# Side-chain replacements in a minibinder against a bacterial NIPSNAP domain-containing protein

The target is a bacterial NIPSNAP domain-containing protein.

Target sequence: MITCYLKYVIDPYQLEAFEHYGKLWIPLVEKFGGQHHGYFLPSEGANNIAMAMFTFPSLAAYESYRQQSMSDPECIAAFKLAEDKKFILSYERSFLRPVFGDRDR

Starting minibinder sequence: SKRIEAAKEAIRKLRFYARVLERKGDNYMAFFLRSLKNELTREVRSGRVIKTVVGFLILDFDNFLTFSEDPAEIKALRIIRRALQKAADQ

Modelled complex:
């Protein structure tokens, strides 16, 4: 299993648009076999940092998702929303090995 | 290695065009190019540049290129894309 961690620098004047973008992506990641762990938006402290995390069975499964997203109409619409609004100013992507506790998730 | 040297060339091109965009006041595209540059730089610093990871960077780049409408921007982005592809193909 591998977790994709995304750290975003976002436009703080477009937090509502970024929240909508995150709500679109949660089911889209799941559509292509990922488990989405959520979007995390500014609350206290920095007003321009957001995060998202999702897990795939393998790096190959993540690659398959990315390739399919390029031709999926719903993913294309979500990409276009971000391109039109320009609320994502930069990102950092990391691939992590997940460790879960004994409590069910 | 040949992939690391090709990746360093892609990093130089990403950095160069990001500076061009910053001077023009086009900060949105410059931020995107710097995000890609930083991810590839981390790969080079680890002493290991993985074909699959370079492949993800190309997909991010192609997604952004799909929505570009400026011919001069498209030309510059294609030069960078060729450098990324060269790194992936090593």
């Amino acid at each position: 299993m591998i977790t994709c961690y995304l750290k975003y620098v976002i436009d703080p004047y477009q937090l509502e648009a970024f929240e909508h973008y995150g709500k679109l992506w949660i089911p889209l990641v799941e559509k292509f076999g990922g488990q989405h762990h959520g979007y995390f938006l500014p609350s206290e402290g920095a007003n321009n940092i957001a995060m998202a995390m999702f897990t795939f069975p393998s790096l190959a499964a993540y690659e398959s998702y990315r390739q399919q997203s390029m031709s999926d109409p719903e993913c294309i619409a979500a990409f276009k929303l971000a391109e039109d609004k320009k609320f994502i100013l930069s990102y950092e992507r990391s691939f992590l090995r997940p460790v879960f506790g004994d409590r069910d998730r | 290695s040949k992939r690391i040297e090709a990746a360093k060339e892609a990093i130089r091109k990403l950095r160069f065009y990001a500076r061009v965009l910053e001077r023009k006041g086009d900060n949105y595209m410059a931020f995107f190019l710097r995000s890609l540059k930083n991810e590839l730089t981390r790969e080079v610093r680890s002493g290991r540049v993985i074909k699959t990871v370079v492949g993800f960077l190309i997909l991010d780049f192609d997604n952004f290129l799909t929505f570009s409408e400026d011919p001069a921007e498209i030309k510059a982005l294609r030069i960078i894309r060729r450098a990324l592809q060269k790194a992936a193909d090593q």

Every structure and effect described here is a computed prediction, and none rests on a binding measurement.

## Binder positions near the target's strand and loop

The first mutant carries L57Q in helix 3 of the binder, where the leucine only grazes target R93. The replacement is expected to reduce affinity, and the starting design remains the parent sequence, the best design so far on which each mutant is built. No reliable bound arrangement emerges for the mutant. Since the leucine has so little contact with the target, it may instead support the binder's own packing, a role that polar glutamine would fill poorly.

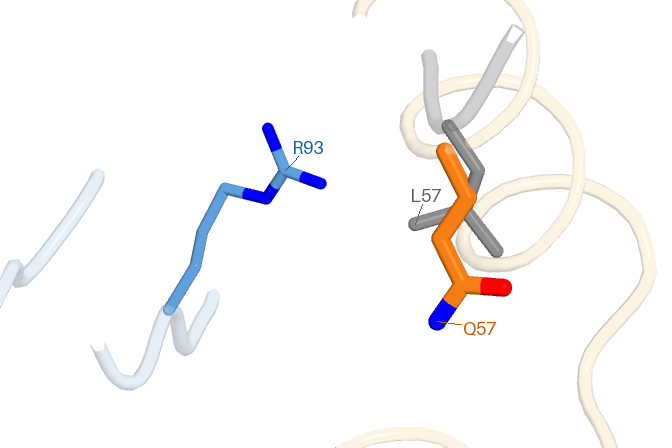
Binder replacement L57Q beside target R93, with the old side chain in gray, the new one in orange and the target residue in blue. Here and below, any dashes link polar atoms that lie close in one sampled model; the text follows the consensus of the predictions, so the two can differ.

Y28I+R42K alters two sites on binder helix 2. Y28 rests against K86 in a target loop, while R42 lies against target strand residue E92 and forms a salt bridge with it. By the model, this mutant is less likely to bind, and it is set aside. Its placement on the target is uncertain. Either the loss of the aromatic ring or the exchange of arginine's broad charged group for a compact amine could be responsible.

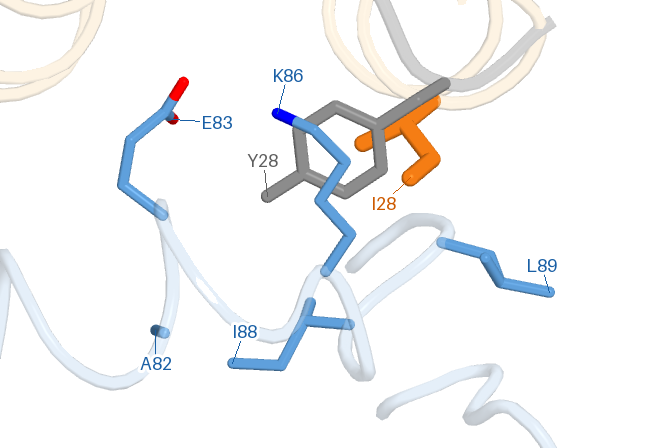
Binder replacement Y28I, superimposed on the parent's pose, with target A82, E83, K86, I88 and L89.

R42F changes the binder's partner for target E92 on its own. Predicted binding is reduced, so the parent sequence keeps arginine. The model cannot position this mutant with confidence, but phenylalanine offers neither a charge nor a side-chain hydrogen-bond donor, which plausibly makes it a poor neighbor for a glutamate.

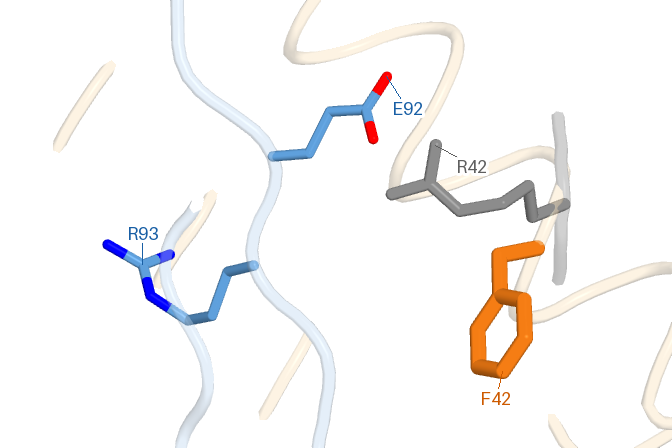
Binder replacement R42F with target E92 and R93.

## Helix 3 and the target's charged residues

G55R+F64K places two basic side chains on binder helix 3. G55 has no lasting contact with the target, and F64 just reaches target E83. Predicted binding is greatly improved, and the double mutant becomes the parent sequence. R55 forms a salt bridge with target E63, while K64 lies against target E83 and pairs with its charge. Binder Y28 also gains a hydrogen bond to E83. Complementing acidic residues on the target's helices probably accounts for the gain, although this mutant cannot divide the credit between its replacements.

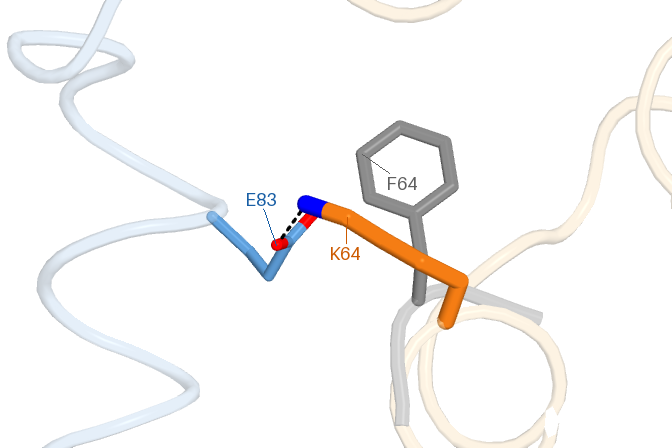
Binder replacement F64K with target E83.

T52I+D60W affects the same helix. Binder T52 sits against target L59, and binder D60 forms salt bridges with target R66 and R93 and a hydrogen bond with target Y91. The pair is expected to reduce affinity sharply and is not retained. No dependable complex is obtained. A bulky, neutral tryptophan would leave the arginines without their acidic partner, a likely cause, though T52I may contribute.

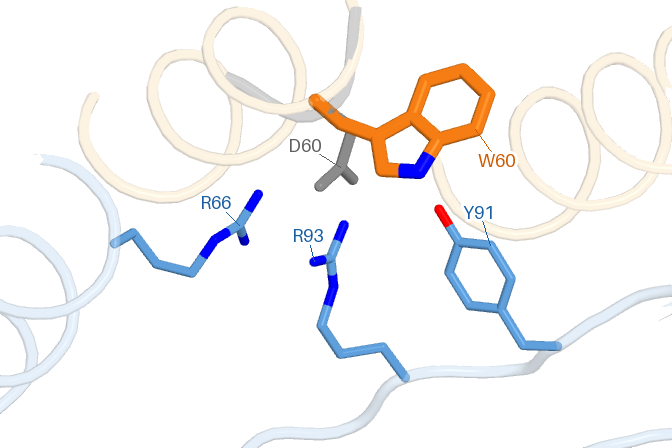
Binder replacement D60W, superimposed on the parent's pose, with target R66, Y91 and R93.

L57I exchanges the binder leucine at the fringe of target R93 for its isomer. Predicted binding is essentially unchanged, and leucine stays. Isoleucine makes the same marginal contact. Taken with L57Q, this suggests that hydrophobic character matters more at position 57 than exact shape.

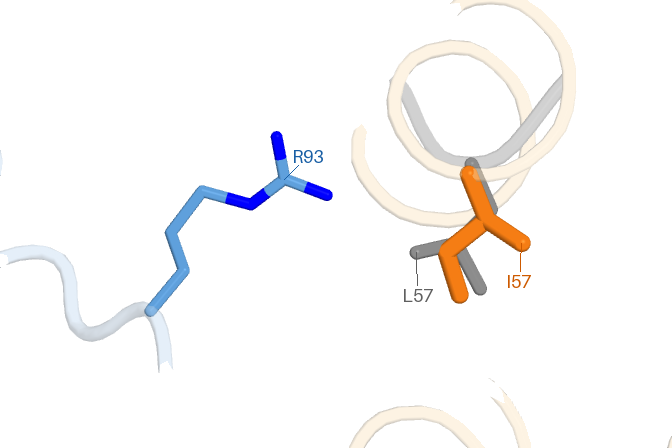
Binder replacement L57I with target R93.

D60Y replaces only the binder aspartate that links target R66, Y91 and R93. This mutant is far less likely to bind, by the model, and D60 is kept. Its bound geometry is unresolved, as with the tryptophan mutant. Both aromatic residues remove a negative charge and add bulk between a target helix and strand, so the site appears to need an acid, a small side chain, or both.

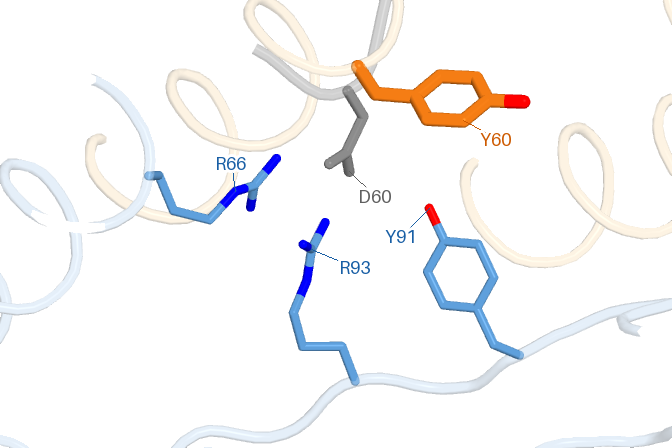
Binder replacement D60Y, superimposed on the parent's pose, with target R66, Y91 and R93.

## Helix 2 along target residues 89 to 91

S35I replaces a binder serine that nestles against target Y91 and hydrogen-bonds to its backbone. A large reduction in affinity is expected, and the parent sequence stands. Isoleucine contacts target S90 and Y91 but has no hydroxyl for the backbone bond, and the hydrogen bond from binder D60 to Y91 also disappears. The added nonpolar contact probably cannot compensate for depriving a backbone polar group of its partner.

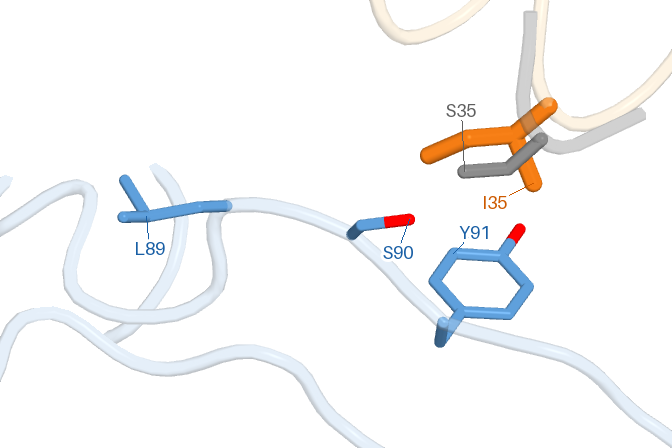
Binder replacement S35I with target L89, S90 and Y91.

One helical turn away, F31V shortens the binder side chain that leans on target L89. Predicted binding is reduced, and valine is not adopted. It contacts target S90 instead. The hydrophobic contact with L89 is thus given up, while a branched group remains near the binder backbone, where it may fit the strand poorly.

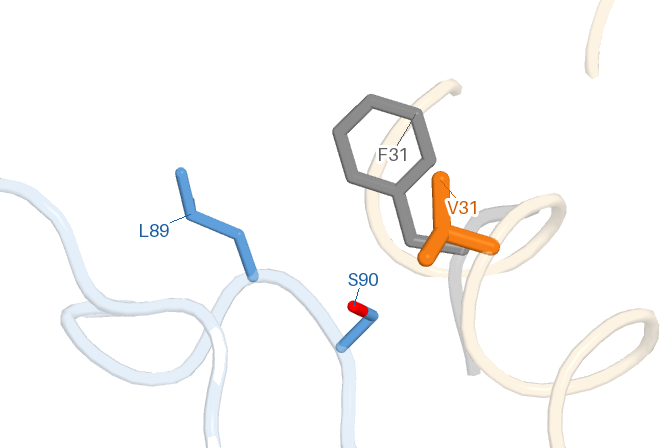
Binder replacement F31V with target L89 and S90.

F31G removes the same phenylalanine side chain from beside target L89 altogether. The replacement is expected to enhance affinity and enters the parent sequence. Glycine only brushes target L89 and S90, and binder D60 loses its hydrogen bond to target Y91, so the contacts do not explain the gain. One possibility is that, without a side chain here, helix 2 settles against the strand in a way that neither phenylalanine nor valine allows.

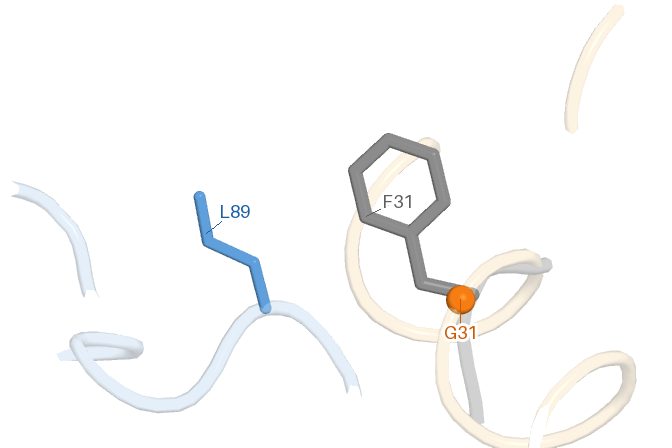
Binder replacement F31G with target L89.

## The surroundings of target E83

Y28E replaces the binder tyrosine that now hydrogen-bonds to target E83 and rests against both E83 and K86 of the target. By the model, the mutant is less likely to bind, and tyrosine remains. Glutamate still touches target K86 but brings its negative charge close to E83, making repulsion a likely cause. Contacts also shift on helix 3, where binder T52 reaches target E63 and binder F56 exchanges E63 for target R93.

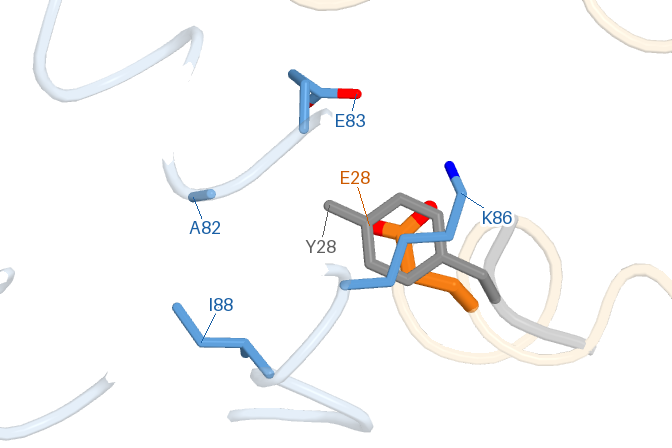
Binder replacement Y28E with target A82, E83, K86 and I88.

V54I+F67R combines two replacements in binder helix 3. V54 makes no consistent target contact, whereas F67 covers target I76, F79, K80 and E83. Little change in affinity is expected, and neither replacement is carried forward. R67 retains these neighbors except I76 and adds a salt bridge to E83. Meanwhile, binder Y28 loses its hydrogen bond to E83, and binder K64 loses its close packing there. The new charge pair may simply displace other interactions with the same glutamate.

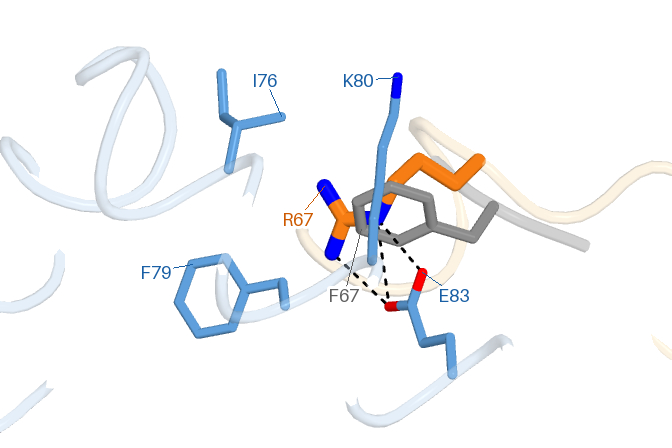
Binder replacement F67R with target I76, F79, K80 and E83.

## Salt bridges to target R93 and E63

E39I replaces a glutamate in binder helix 2 that lies along target R93 and pairs with its charge. Predicted binding stays about the same, so E39 is retained. Isoleucine contacts target Y91, and binder D60 recovers its hydrogen bond to that tyrosine. These gains may offset the lost salt bridge, particularly since D60 still supplies R93 with an acidic partner.

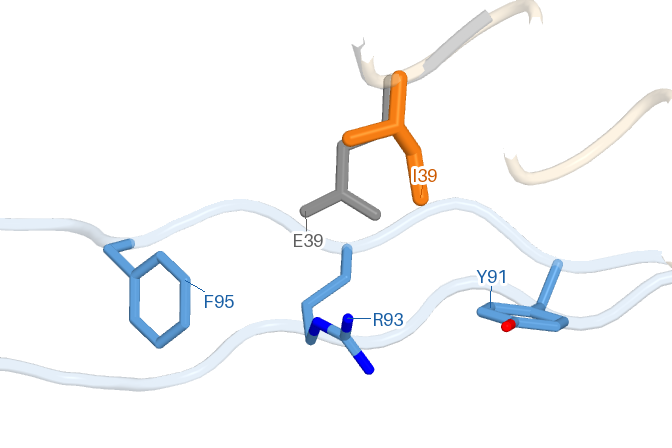
Binder replacement E39I with target Y91, R93 and F95.

R55S shortens the binder residue that forms a salt bridge with target E63. The mutant is about as likely to bind as its parent, by the model, and arginine stays. Serine scarcely reaches E63, although binder T52 now contacts it. The salt bridge therefore seems dispensable in this background, which hints that F64K supplies more of the benefit of G55R+F64K.

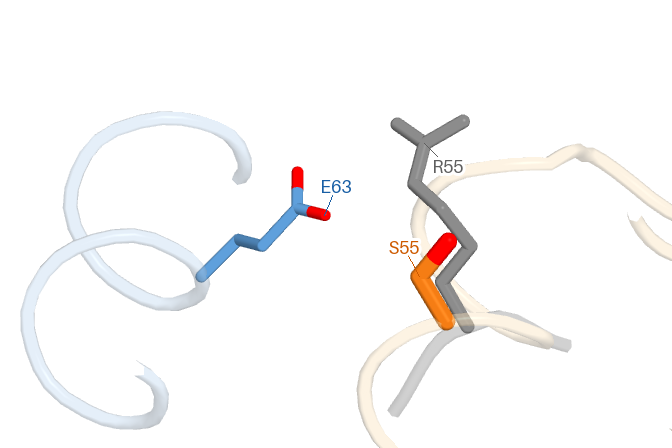
Binder replacement R55S with target E63.

F32L+R55Q replaces that same partner of target E63 together with binder F32, which in the parent sequence only skims target L89 and Y91. Predicted binding is greatly reduced, and both replacements are dropped. L32 sits against Y91, while Q55 hardly meets E63. Binder T52 gains contact with E63, and binder F56 trades E63 for target R93. The tolerance of serine at 55 points toward F32L, perhaps through altered packing within the binder, but the replacement is not isolated and the contacts offer no clear explanation.

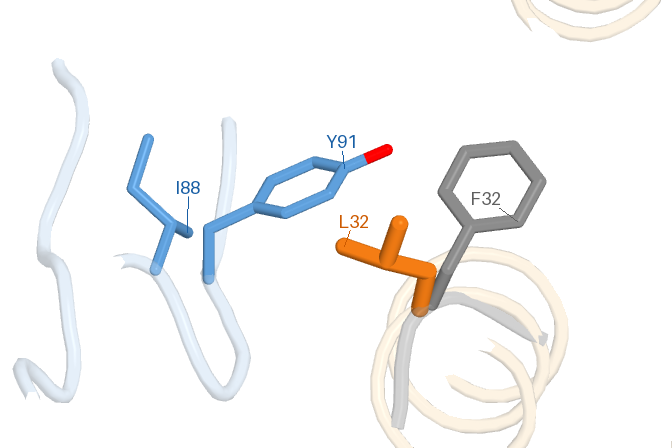
Binder replacement F32L with target I88 and Y91.

## Helix 2 where the target's loop meets its strand

G31M introduces a long, flexible side chain where the binder glycine lightly touches target L89 and S90. It is expected to reduce affinity, and glycine is kept. Methionine restores packing against L89, and the hydrogen bond between binder D60 and target Y91 returns, yet these additions bring no net benefit. With glycine favored over phenylalanine, valine and methionine, free space appears more useful here than contact.

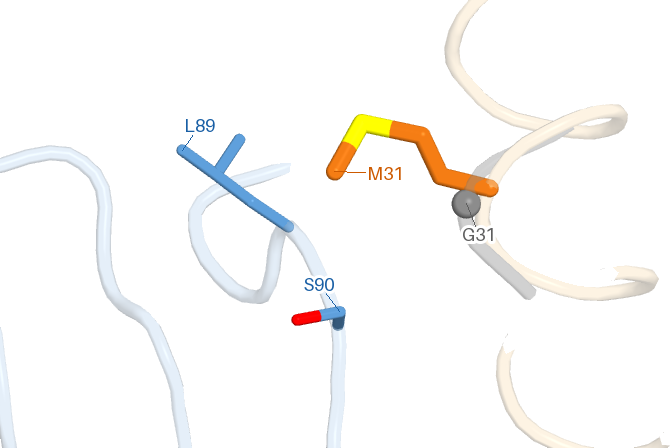
Binder replacement G31M with target L89 and S90.

Y28R puts a positive charge in place of the binder tyrosine that contacts target E83 and K86. Predicted binding is reduced, leaving the parent sequence as it is. Arginine stays against target K86 but forms no salt bridge with E83. Elsewhere, binder R42 gains a salt bridge to target E92, binder T52 and R55 close on target E63, and binder F56 loses target L59 and E63. Since both charge signs are disfavored at 28, the neutral ring and hydroxyl of tyrosine probably suit a site bordered by opposite charges.

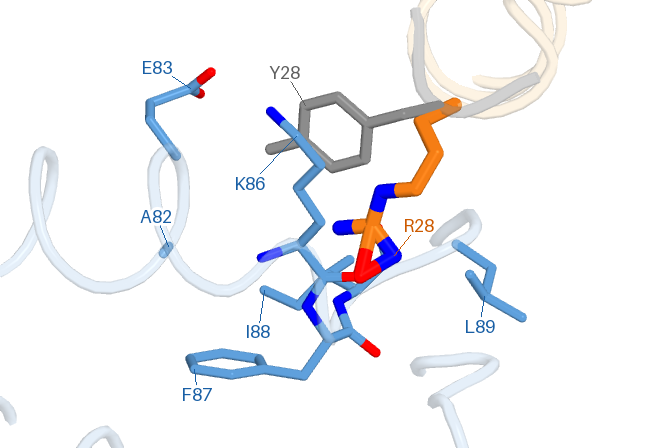
Binder replacement Y28R with target A82, E83, K86, F87, I88 and L89.

## Helix 3 along target residues 59 to 70

F56I replaces the binder ring that contacts target L59, Y62, E63 and F95. By the model, this mutant is more likely to bind, and it becomes the parent sequence. Isoleucine keeps the helical neighbors and gives up F95. Binder T52 and R55 now press against target E63, and binder L59 takes over contact with target M70 from binder N63. A smaller hydrophobic side chain may let the binder and target helices fit together more closely.

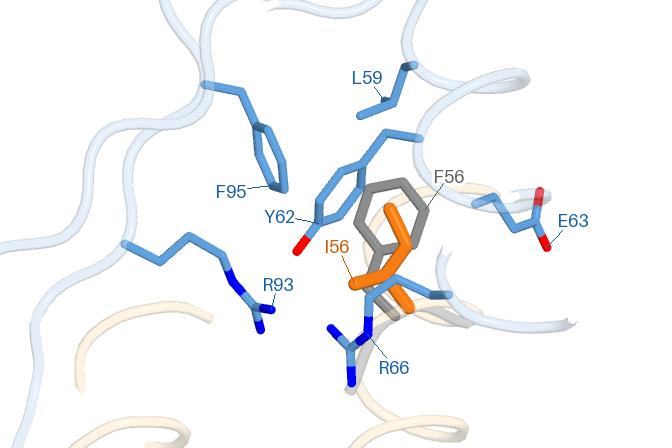
Binder replacement F56I with target L59, Y62, E63, R66, R93 and F95.

L59F+K86R changes binder L59, which lies across target R66, Q67 and M70, and binder K86, a helix 4 residue without regular target contact. Predicted binding is effectively unchanged, and the pair is not adopted. F59 contacts R66 and Q67 but not M70. Binder I56 exchanges target E63 for F95, binder D60 regains its hydrogen bond to target Y91, and binder F67 loses target I76. These gains and losses may roughly cancel.

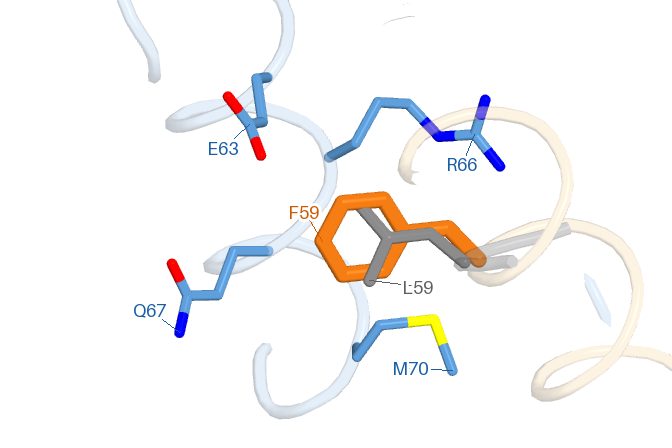
Binder replacement L59F with target E63, R66, Q67 and M70.

## The interface as a whole

The best design of the series carries F31G+G55R+F56I+F64K. Its interface is modelled with confidence, and its predicted binding is greatly improved over that of the starting design.

Final sequence: SKRIEAAKEAIRKLRFYARVLERKGDNYMAGFLRSLKNELTREVRSGRVIKTVVRILILDFDNKLTFSEDPAEIKALRIIRRALQKAADQ

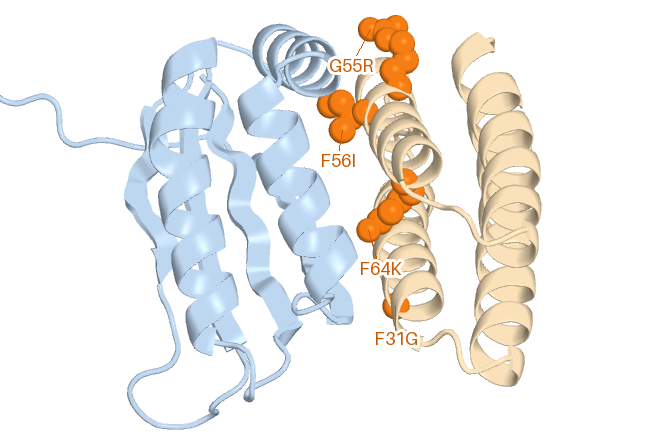
The final complex, with the target in pale blue, the binder in pale orange and the side chains that differ from the start as orange spheres.

The predictions favor a binder that lays helix 2 along the target's strand and helix 3 against its helices, anchored by small polar residues. Binder position 60 calls for an aspartate between target R66 and R93, and position 35 for a serine bonded to the backbone of target Y91. Bulky replacements at either site carry large predicted costs, whereas the hydrogen bond from D60 to Y91 appears optional.

Around these anchors, the model prefers binder Y28 beside target E83 and K86, and binder R42 against target E92, where in the final design it also hydrogen-bonds to the backbone of target R93. Basic residues at binder positions 55 and 64, facing target E63 and E83, are favored as a pair, although serine is tolerated at 55. Binder positions 39, 59 and 67 also appear to allow some variation.

More bulk does not reliably improve predicted binding. On the binder, glycine is the favored residue among those tried at 31, isoleucine surpasses phenylalanine at 56, and either leucine or isoleucine serves at 57. Keeping F32 is prudent, though the evidence is indirect. The predictions argue against a charge at 28, added bulk at 31, a branched hydrophobic residue at 35, a polar residue at 57, and aromatic rings in place of the charged residues at 42 and 60.